Scientist: The target is a bacterial BON domain-containing protein: MIRDTESNGIYQIRVGGHLGAQWADWFEGLTVTLEDNGDTLLTGSVKDQATLHGLIKKVRDLGMPLISVTRMKSNQE

The starting antibody Fv, numbered sequentially along each chain, is: VH: QVQLQESGPGLVKPSETLSLTCTVSGFSVSDGQWSWIRQPPGKGLEWIGYILSDGISNFHSPLKSRVTISVDTSKNQFSLKLSSVTAADTAVYYCAKLVVLSDGNKRSGNGLGYWGQGTLVTVSS VL: DIQMTQSPSSLSASVGDRVTITCRASENIYRYLAWYQQKQGKAPKLLLYAASNLLDGVPSRFSGSGSGTDYTLTISSLQPEDFATYFCQHANFDSITFGQGTKLEIK

Folding the sequences together gives this model.
């Protein structure tokens, strides 16, 4: 059985609105950065595509505009 | 079309619990954010609280100790209970759905895009 | 807890007038502000979101502006159907607060 692509990718999810600190745990350990323009940046490792879709659903349900989802290139060593 | 309609008793005695239900059609209550708002006669709008489909709630702080909001997915409804009511709780009660909005190159936002027609609840002996 | 203060609480104007309603937030709300119109006996209707963006079907005589803590709703040429109460709202997931409302009466 072929699993969903299992990339331990670093993602950056940009949403409209400032996310209070009490919501950080709800986003499964992503780093929350509040930007001066009123956006929130959620940054961190996402295990698989199912987890990513779950994070996107959480954003939608909170009523935060989803602005972008970016998969960041990991550094090779 | 998303439609919301409030239902419940129009008269509640002091110290009892106000209980209202919002019936949703055209959208699943299992997704999104669902709010209750009230408006005392001749006065402004007061947000009471919301519930998300996973049961997470957020409430207006002065009401938090008296408010419960719940979801019934089998009936596609969400409900409000407000305990220990007084005459100050007399109001038109609205249910509403949050929408996320965008317009081309303009900044995205949100607002309460769908409202029920409202139901008057009077707290009186 | 963000407070939203509207002014004026009421005003009277004639058809064709330019009307401005203001809304002040107790802290920066980053333009996450909505405006609603409520006609007597009816539920509120969402007019604008993100401070300045009109919903489809809202007449172009309505406009919104502002940033930081200070926001305005303007009706450039008042029409008879604009008689209503107007509310601003901080439209953020953590803090949902309405202004106290502005009643607009047509002379």
């Amino acid at each position: 059985m072929i699993r969903d692509t299992e990339s331990n990718g670093i993602y950056q999810i940009r949403v409209g609105g400032h996310l209070g600190a009490q919501w950080a745990d709800w986003f499964e350990g992503l780093t929350v950065t509040l930007e001066d323009n009123g956006d929130t940046l959620l940054t961190g490792s996402v295990k698989d595509q199912a987890t990513l879709h779950g994070l996107i659903k959480k954003v939608r349900d909170l009523g935060m505009p989803l602005i972008s989802v970016t998969r960041m290139k990991s550094n090779q060593e | 079309q998303v439609q919301l309609q409030e239902s419940g008793p129009g008269l509640v005695k002091p110290s009892e619990t106000l209980s209202l239900t919002c019936t949703v059609s055209g959208f699943s209550v299992s997704d999104g954010q669902w709010s209750w708002i009230r408006q005392p006669p001749g006065k402004g709008l007061e947000w009471i609280g919301y519930i998300l489909s996973d049961g997470i709630s957020n409430f207006h702080s002065p009401l938090k100790s008296r408010v419960t909001i719940s979801v019934d997915t089998s009936k596609n409804q969400f409900s409000l209970k407000l305990s220990s009511v007084t005459a100050a709780d007399t109001a038109v009660y609205y249910c509403a759905k949050l929408v996320v909005l965008s317009d081309g190159n303009k900044r995205s936002g949100n607002g309460l895009g769908y409202w029920g027609q409202g139901t008057l609840v009077t707290v009186s002996s | 807890d963000i407070q939203m203060t509207q002014s004026p609480s009421s005003l009277s104007a004639s058809v064709g007038d330019r009307v401005t309603i203001t809304c002040r937030a107790s802290e920066n709300i980053y333009r996450y502000l909505a405006w609603y119109q409520q006609k007597q006996g009816k539920a509120p209707k969402l007019l604008l979101y993100a401070a300045s963006n009109l919903l489809d079907g809202v007449p172009s005589r309505f406009s919104g502006s502002g940033s930081g803590t200070d926001y305005t709703l303007t009706i450039s040429s008042l029409q008879p159907e604009d008689f209503a109460t107007y509310f601003c709202q901080h439209a953020n997931f953590d803090s949902i607060t309405f202004g106290q409302g502005t009643k607009l009466e047509i002379k």

Colleague: All structures and mutation effects here are computed predictions, not measurements.

Scientist: What does heavy L52G/S108T do? Leu52 rests against target Trp26 and Leu62, and Ser108 against target Pro65.

Colleague: It ranks worse than the start, with no reliable pose. Glycine probably leaves that hydrophobic patch uncovered, though Thr108 may contribute.

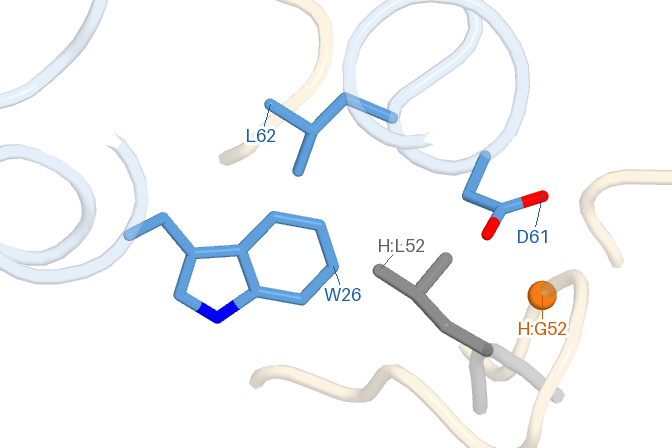
Heavy L52G near target Trp26, Asp61 and Leu62, with the old side chain gray, the new orange and target residues blue. In every panel, a dashed line is a polar contact in that particular model; only those that persist from model to model count as bonds in the text.

Scientist: And heavy S53L/G109P? Ser53 hydrogen-bonds to target Asp61, while Gly109 grazes target Pro65.

Colleague: The predicted effect is negative, and the pose uncertain. Leucine lacks the hydroxyl for that bond, and proline could constrain CDR-H3.

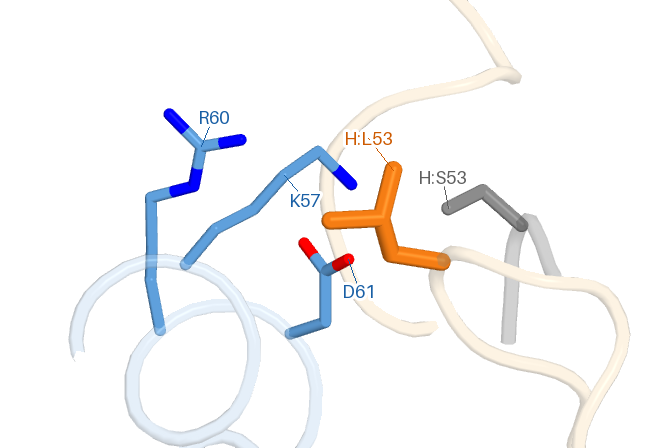
Heavy S53L, overlaid on the earlier pose, near target Lys57, Arg60 and Asp61.

Scientist: What about heavy Y50L/light Y30S? Tyr50 skims target Trp23 and Leu62; Tyr30 lies against target His18 and the Asp36–Gly38 stretch.

Colleague: It ranks far worse, without a dependable pose. Serine presumably cannot cover the same surface, but two aromatic rings disappear together.

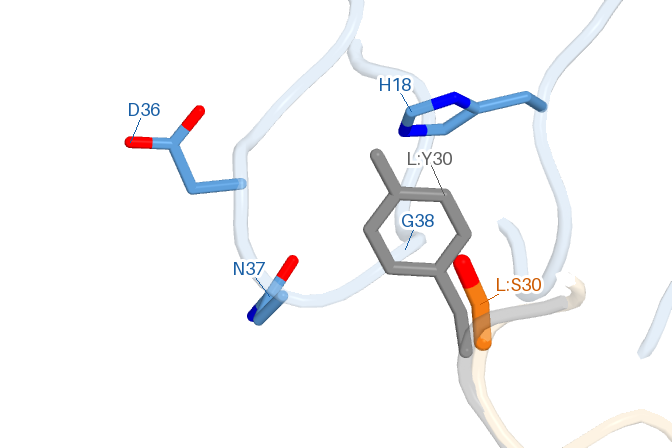
Light Y30S, overlaid on the earlier pose, near target His18, Asp36, Asn37 and Gly38.

Scientist: Heavy L52N/I56F changes Leu52 again, plus Ile56, which contacts target Trp23 and Trp26.

Colleague: The modelled interface deteriorates, and placement is unclear. Polar asparagine may suit this greasy patch poorly, and phenylalanine may crowd it.

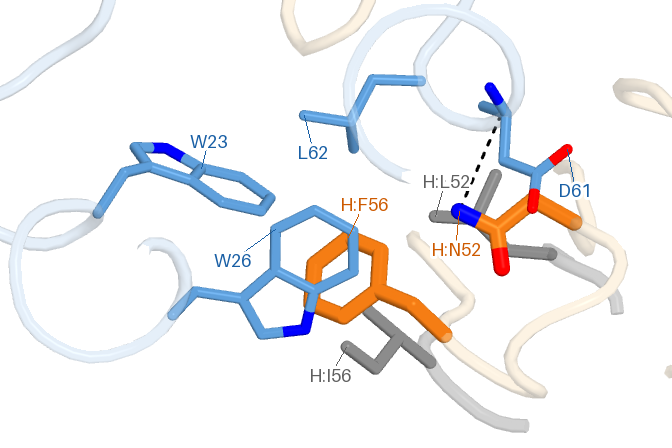
Heavy L52N/I56F near target Trp23, Trp26, Asp61 and Leu62.

Scientist: How about heavy L52Y/light D94N? Besides that leucine, it replaces Asp94, which hydrogen-bonds to the target's Gly20 backbone.

Colleague: The predicted effect is strongly negative, with no trustworthy pose. Smaller, polar and bulkier replacements all fare poorly at heavy 52, suggesting leucine fits well, though each comes with another mutation.

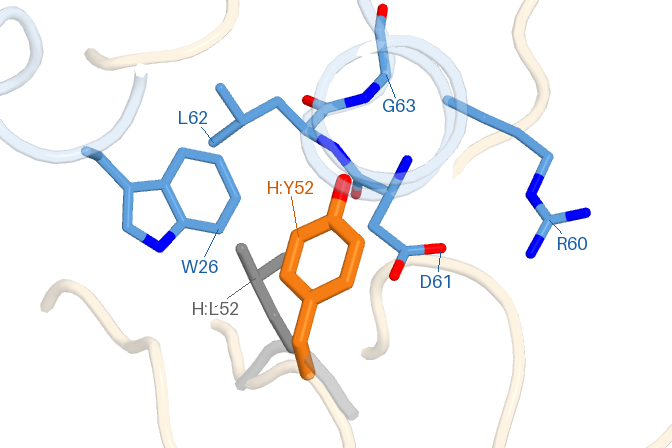
Heavy L52Y, overlaid on the earlier pose, near target Trp26 and Arg60–Gly63.

Scientist: Take heavy D31Q/Q33L/G109R. Asp31 forms salt bridges with target Lys57 and Arg60, despite nearby Asp61. Gln33 hydrogen-bonds to the target's Leu62 backbone, and Gly109 borders target Pro65.

Colleague: This mutant ranks worse. Gln31 and Arg109 find no steady partner, Leu33 only brushes target Leu62, and heavy Asn110 loses its bond to target Gly63. Losing charge pairing and backbone bonds likely outweighs light Tyr32's new contacts with target His18.

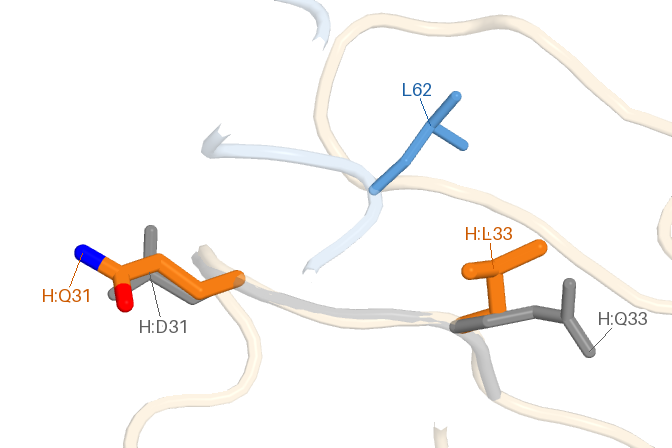
Heavy D31Q/Q33L near target Leu62, with the old binder overlaid on the new pose.

Scientist: What happens with heavy V100I/light D94I? Val100 sits on target Gly63 and Pro65, and Asp94 has that Gly20 bond.

Colleague: The modelled interface improves, making this the baseline. Ile100 additionally reaches target Arg60, while Ile94 trades the bond for packing on target Gly20 and Gln22. Light Phe93 gains a backbone bond to target Trp23. Added packing or removing the charge could each help.

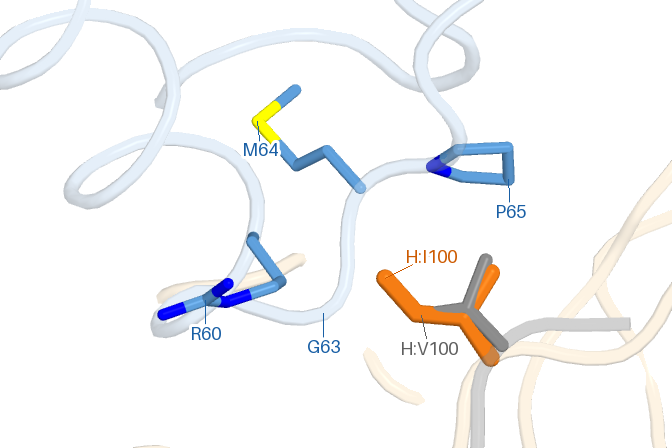
Heavy V100I near target Arg60, Gly63, Met64 and Pro65.

Scientist: And light Y32T/F93M? Tyr32 covers target Gly16 and Gly17, bonding to the latter's backbone. Phe93 contacts target Gly17, Gly63 and Met64, with that Trp23 bond.

Colleague: It ranks far worse. Thr32 scarcely reaches Gly17, and both bonds vanish, though Met93 packs against target Leu19, Trp23, Leu62 and Met64. Flat rings probably suit this glycine-rich surface, where the backbone is exposed.

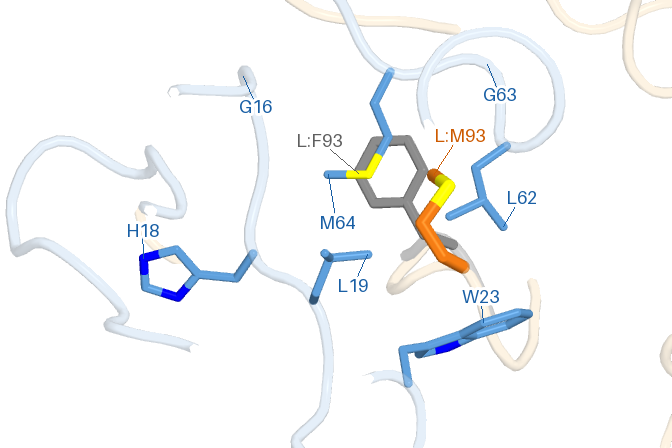
Light F93M near target Gly16, His18, Leu19, Trp23 and Leu62–Met64.

Scientist: What of heavy L98I/S108T? Leu98 now just brushes target Leu62 and Gly63, while Ser108 meets target Pro65.

Colleague: The predicted effect is negative. Ile98 still skims Gly63 and Thr108 keeps Pro65, but light Phe93 shifts and loses its Trp23 bond. Branching near the backbone may disturb CDR-H3; the contacts don't settle it.

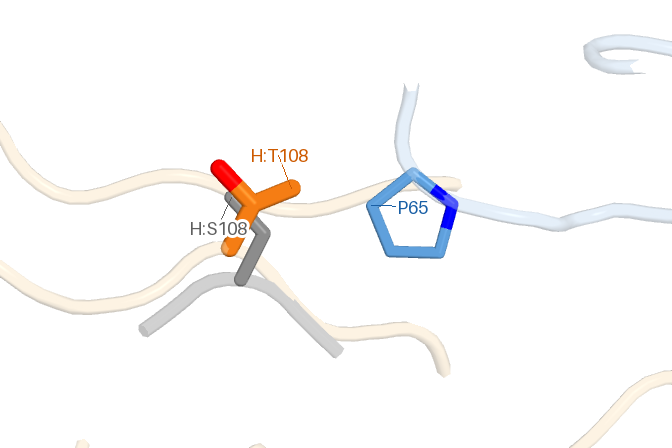
Heavy S108T beside target Pro65.

Scientist: In heavy S102Y/light A91S, neither original residue steadily touches the target. How does it fare?

Colleague: It ranks better and becomes the baseline. Neither replacement makes steady contact either, although heavy Gln33 gains a bond to the target's Asp61 backbone. Any benefit may be indirect, through loop shape.

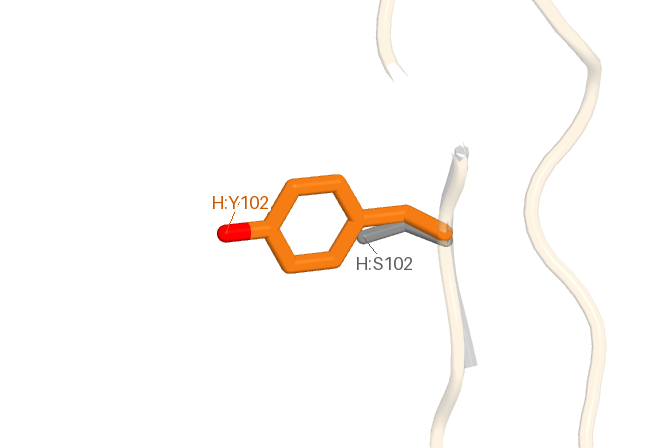
Heavy S102Y, with no target residue close enough to draw.

Scientist: Consider heavy L98T/light Y32D. Leu98 lightly touches target Leu62 and Gly63, and Tyr32 holds target Gly16 and Gly17.

Colleague: The modelled interface deteriorates sharply, leaving no convincing pose. Like threonine, aspartate at light 32 is probably too short to replace the ring, though Thr98 could also matter.

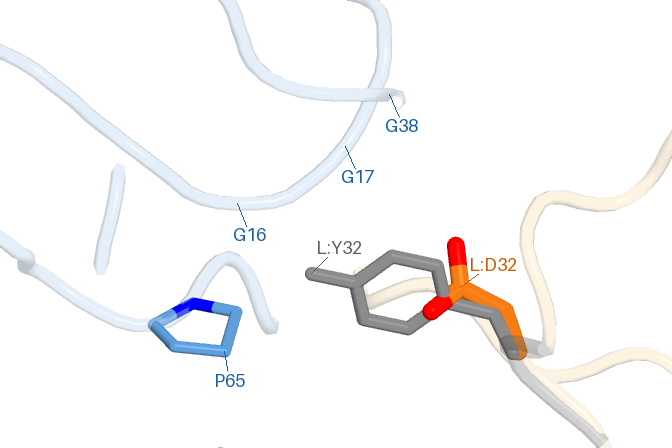
Light Y32D, overlaid on the earlier pose, near target Gly16, Gly17, Gly38 and Pro65.

Scientist: What about heavy G32P/D54N/R107N? Gly32's backbone bonds to target Asp61, Asp54 grazes target Trp26, and Arg107 bonds to the target's Asn37 backbone.

Colleague: That ranks far worse. Pro32 packs against target Arg60 and Asp61, and Asn54 against Trp26, but Asn107 has no stable contact, and heavy Asp31 loses its bridge to target Lys57. Proline's missing backbone NH and asparagine's shorter reach at 107 are plausible causes.

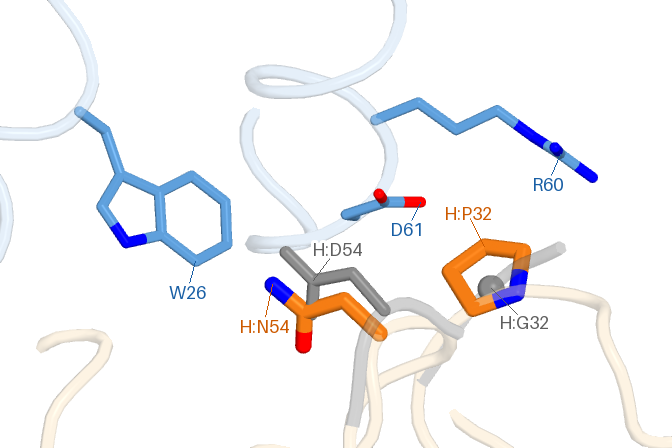
Heavy G32P/D54N near target Trp26, Arg60 and Asp61.

Scientist: And heavy I56L/G104D/light I94S? Ile56 contacts target Trp23 and Trp26, Gly104 has no steady partner, and Ile94 meets target Gln22.

Colleague: The predicted effect is positive, so the baseline takes all three. Leu56 keeps both tryptophans, Asp104 stays unengaged, and Ser94 hydrogen-bonds to Trp23. Heavy Ile100 adds target Met64, and light Phe93 adds target His18 and Leu19. The gain may reflect snugger seating, but no mutation is isolated.

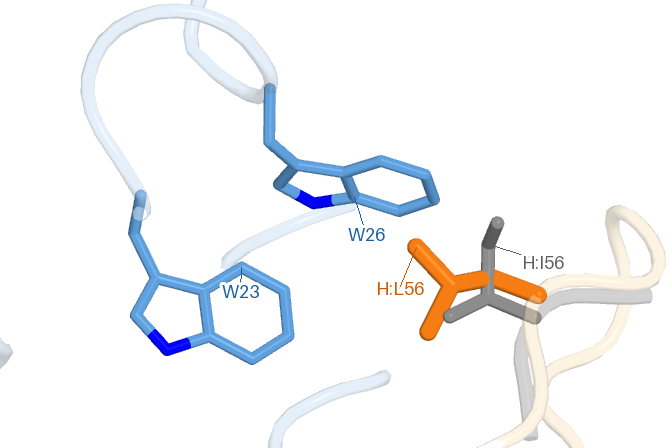
Heavy I56L against target Trp23 and Trp26.

Scientist: How does heavy R107L/N110T do? Arg107 and Asn110 hydrogen-bond to the backbones of target Asn37 and Gly63, respectively.

Colleague: The modelled interface deteriorates greatly. Leu107 loses steady contact and Thr110 packs on target Pro65 instead. Heavy Asp31's Lys57 bridge and light Ser94's Trp23 bond also go. Extra packing apparently cannot replace these polar anchors.

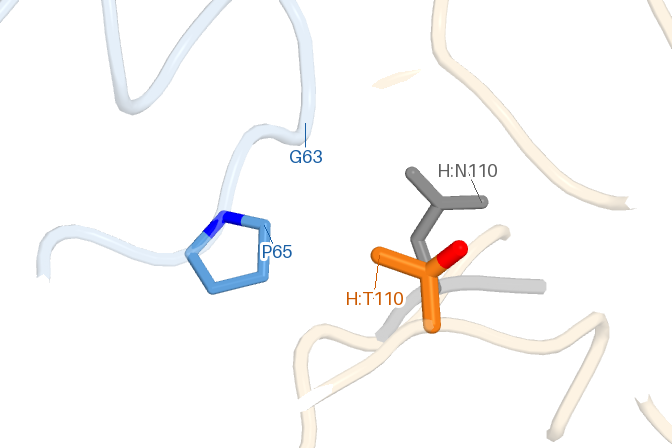
Heavy N110T near target Gly63 and Pro65.

Scientist: What about heavy S30N/G109K/light F93L? Ser30 and Gly109 skim target Lys57 and Pro65, respectively. Phe93 spans target Gly17, His18, Leu19, Leu62 and Met64.

Colleague: It ranks far worse, and the pose is unresolved. Leucine, like methionine, may fill the ring's place poorly. Every replacement of heavy Gly109 also accompanies a decline, so its flexibility may matter.

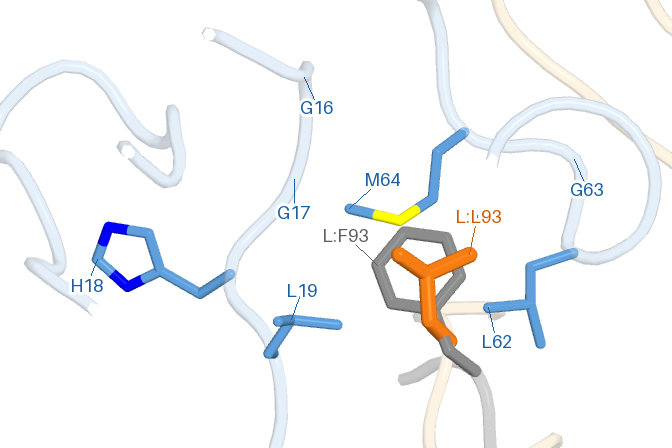
Light F93L near target Gly16–Leu19 and Leu62–Met64.

Scientist: And heavy L98M/light Y30D? Leu98 still brushes target Leu62 and Gly63, and Tyr30 rests on target His18 and Gly38.

Colleague: The predicted effect is strongly negative. Met98 just reaches Gly63 and Asp30 keeps only Gly38, though heavy Tyr102 picks up target Leu66. As with serine at light 30, losing the ring is a likely cost, perhaps worsened by charge near target Asp36.

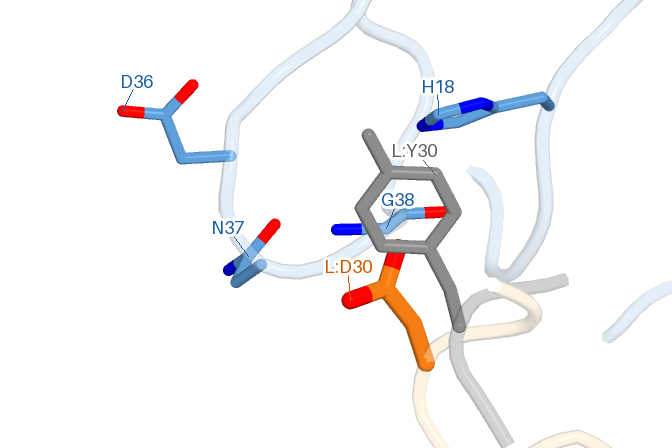
Light Y30D near target His18, Asp36, Asn37 and Gly38.

Scientist: Which design is best overall?

Colleague: The baseline carrying heavy I56L/V100I/S102Y/G104D and light A91S/D94S ranks far better than the start, with a confidently predicted interface: VH: QVQLQESGPGLVKPSETLSLTCTVSGFSVSDGQWSWIRQPPGKGLEWIGYILSDGLSNFHSPLKSRVTISVDTSKNQFSLKLSSVTAADTAVYYCAKLVILYDDNKRSGNGLGYWGQGTLVTVSS VL: DIQMTQSPSSLSASVGDRVTITCRASENIYRYLAWYQQKQGKAPKLLLYAASNLLDGVPSRFSGSGSGTDYTLTISSLQPEDFATYFCQHSNFSSITFGQGTKLEIK

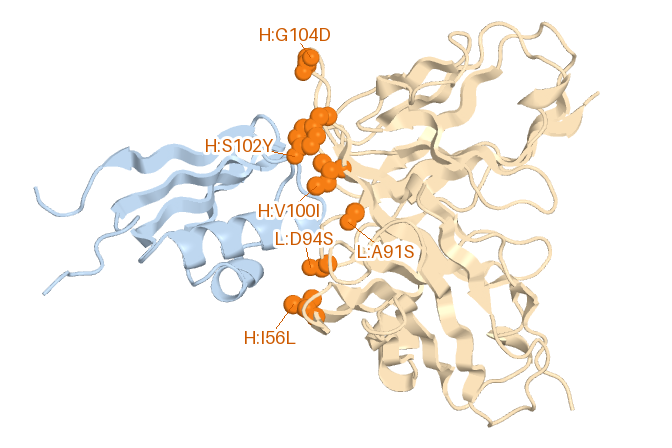
The final complex, with the target pale blue, the binder pale orange and side chains differing from the start as orange spheres.

Scientist: So what does this target want?

Colleague: The predictions favor aromatic rings at light 30, 32 and 93, covering the target's Gly16–Leu19 stretch, Gly38, Leu62 and Met64. They favor aliphatic side chains at heavy 52 and 56 against the target's tryptophans, and at heavy 100 across target Arg60 and Gly63–Pro65. Heavy Tyr102 ends up packing on target Pro65 and bonding to the Leu66 backbone.

Around that packing, they favor heavy Asp31 opposite target Lys57 and Arg60, heavy Gly32 and Ser53 bonding to target Asp61, and heavy Gln33, Arg107 and Asn110 bonding to target backbone. Light 94 does well uncharged as isoleucine or serine, the latter bonding to target Trp23.

They disfavor shrinking the rings, removing those polar anchors, introducing proline at heavy 32, and replacing heavy Leu52, Leu98, Ser108 or Gly109. Since mutations always come in groups, each preference remains an inference.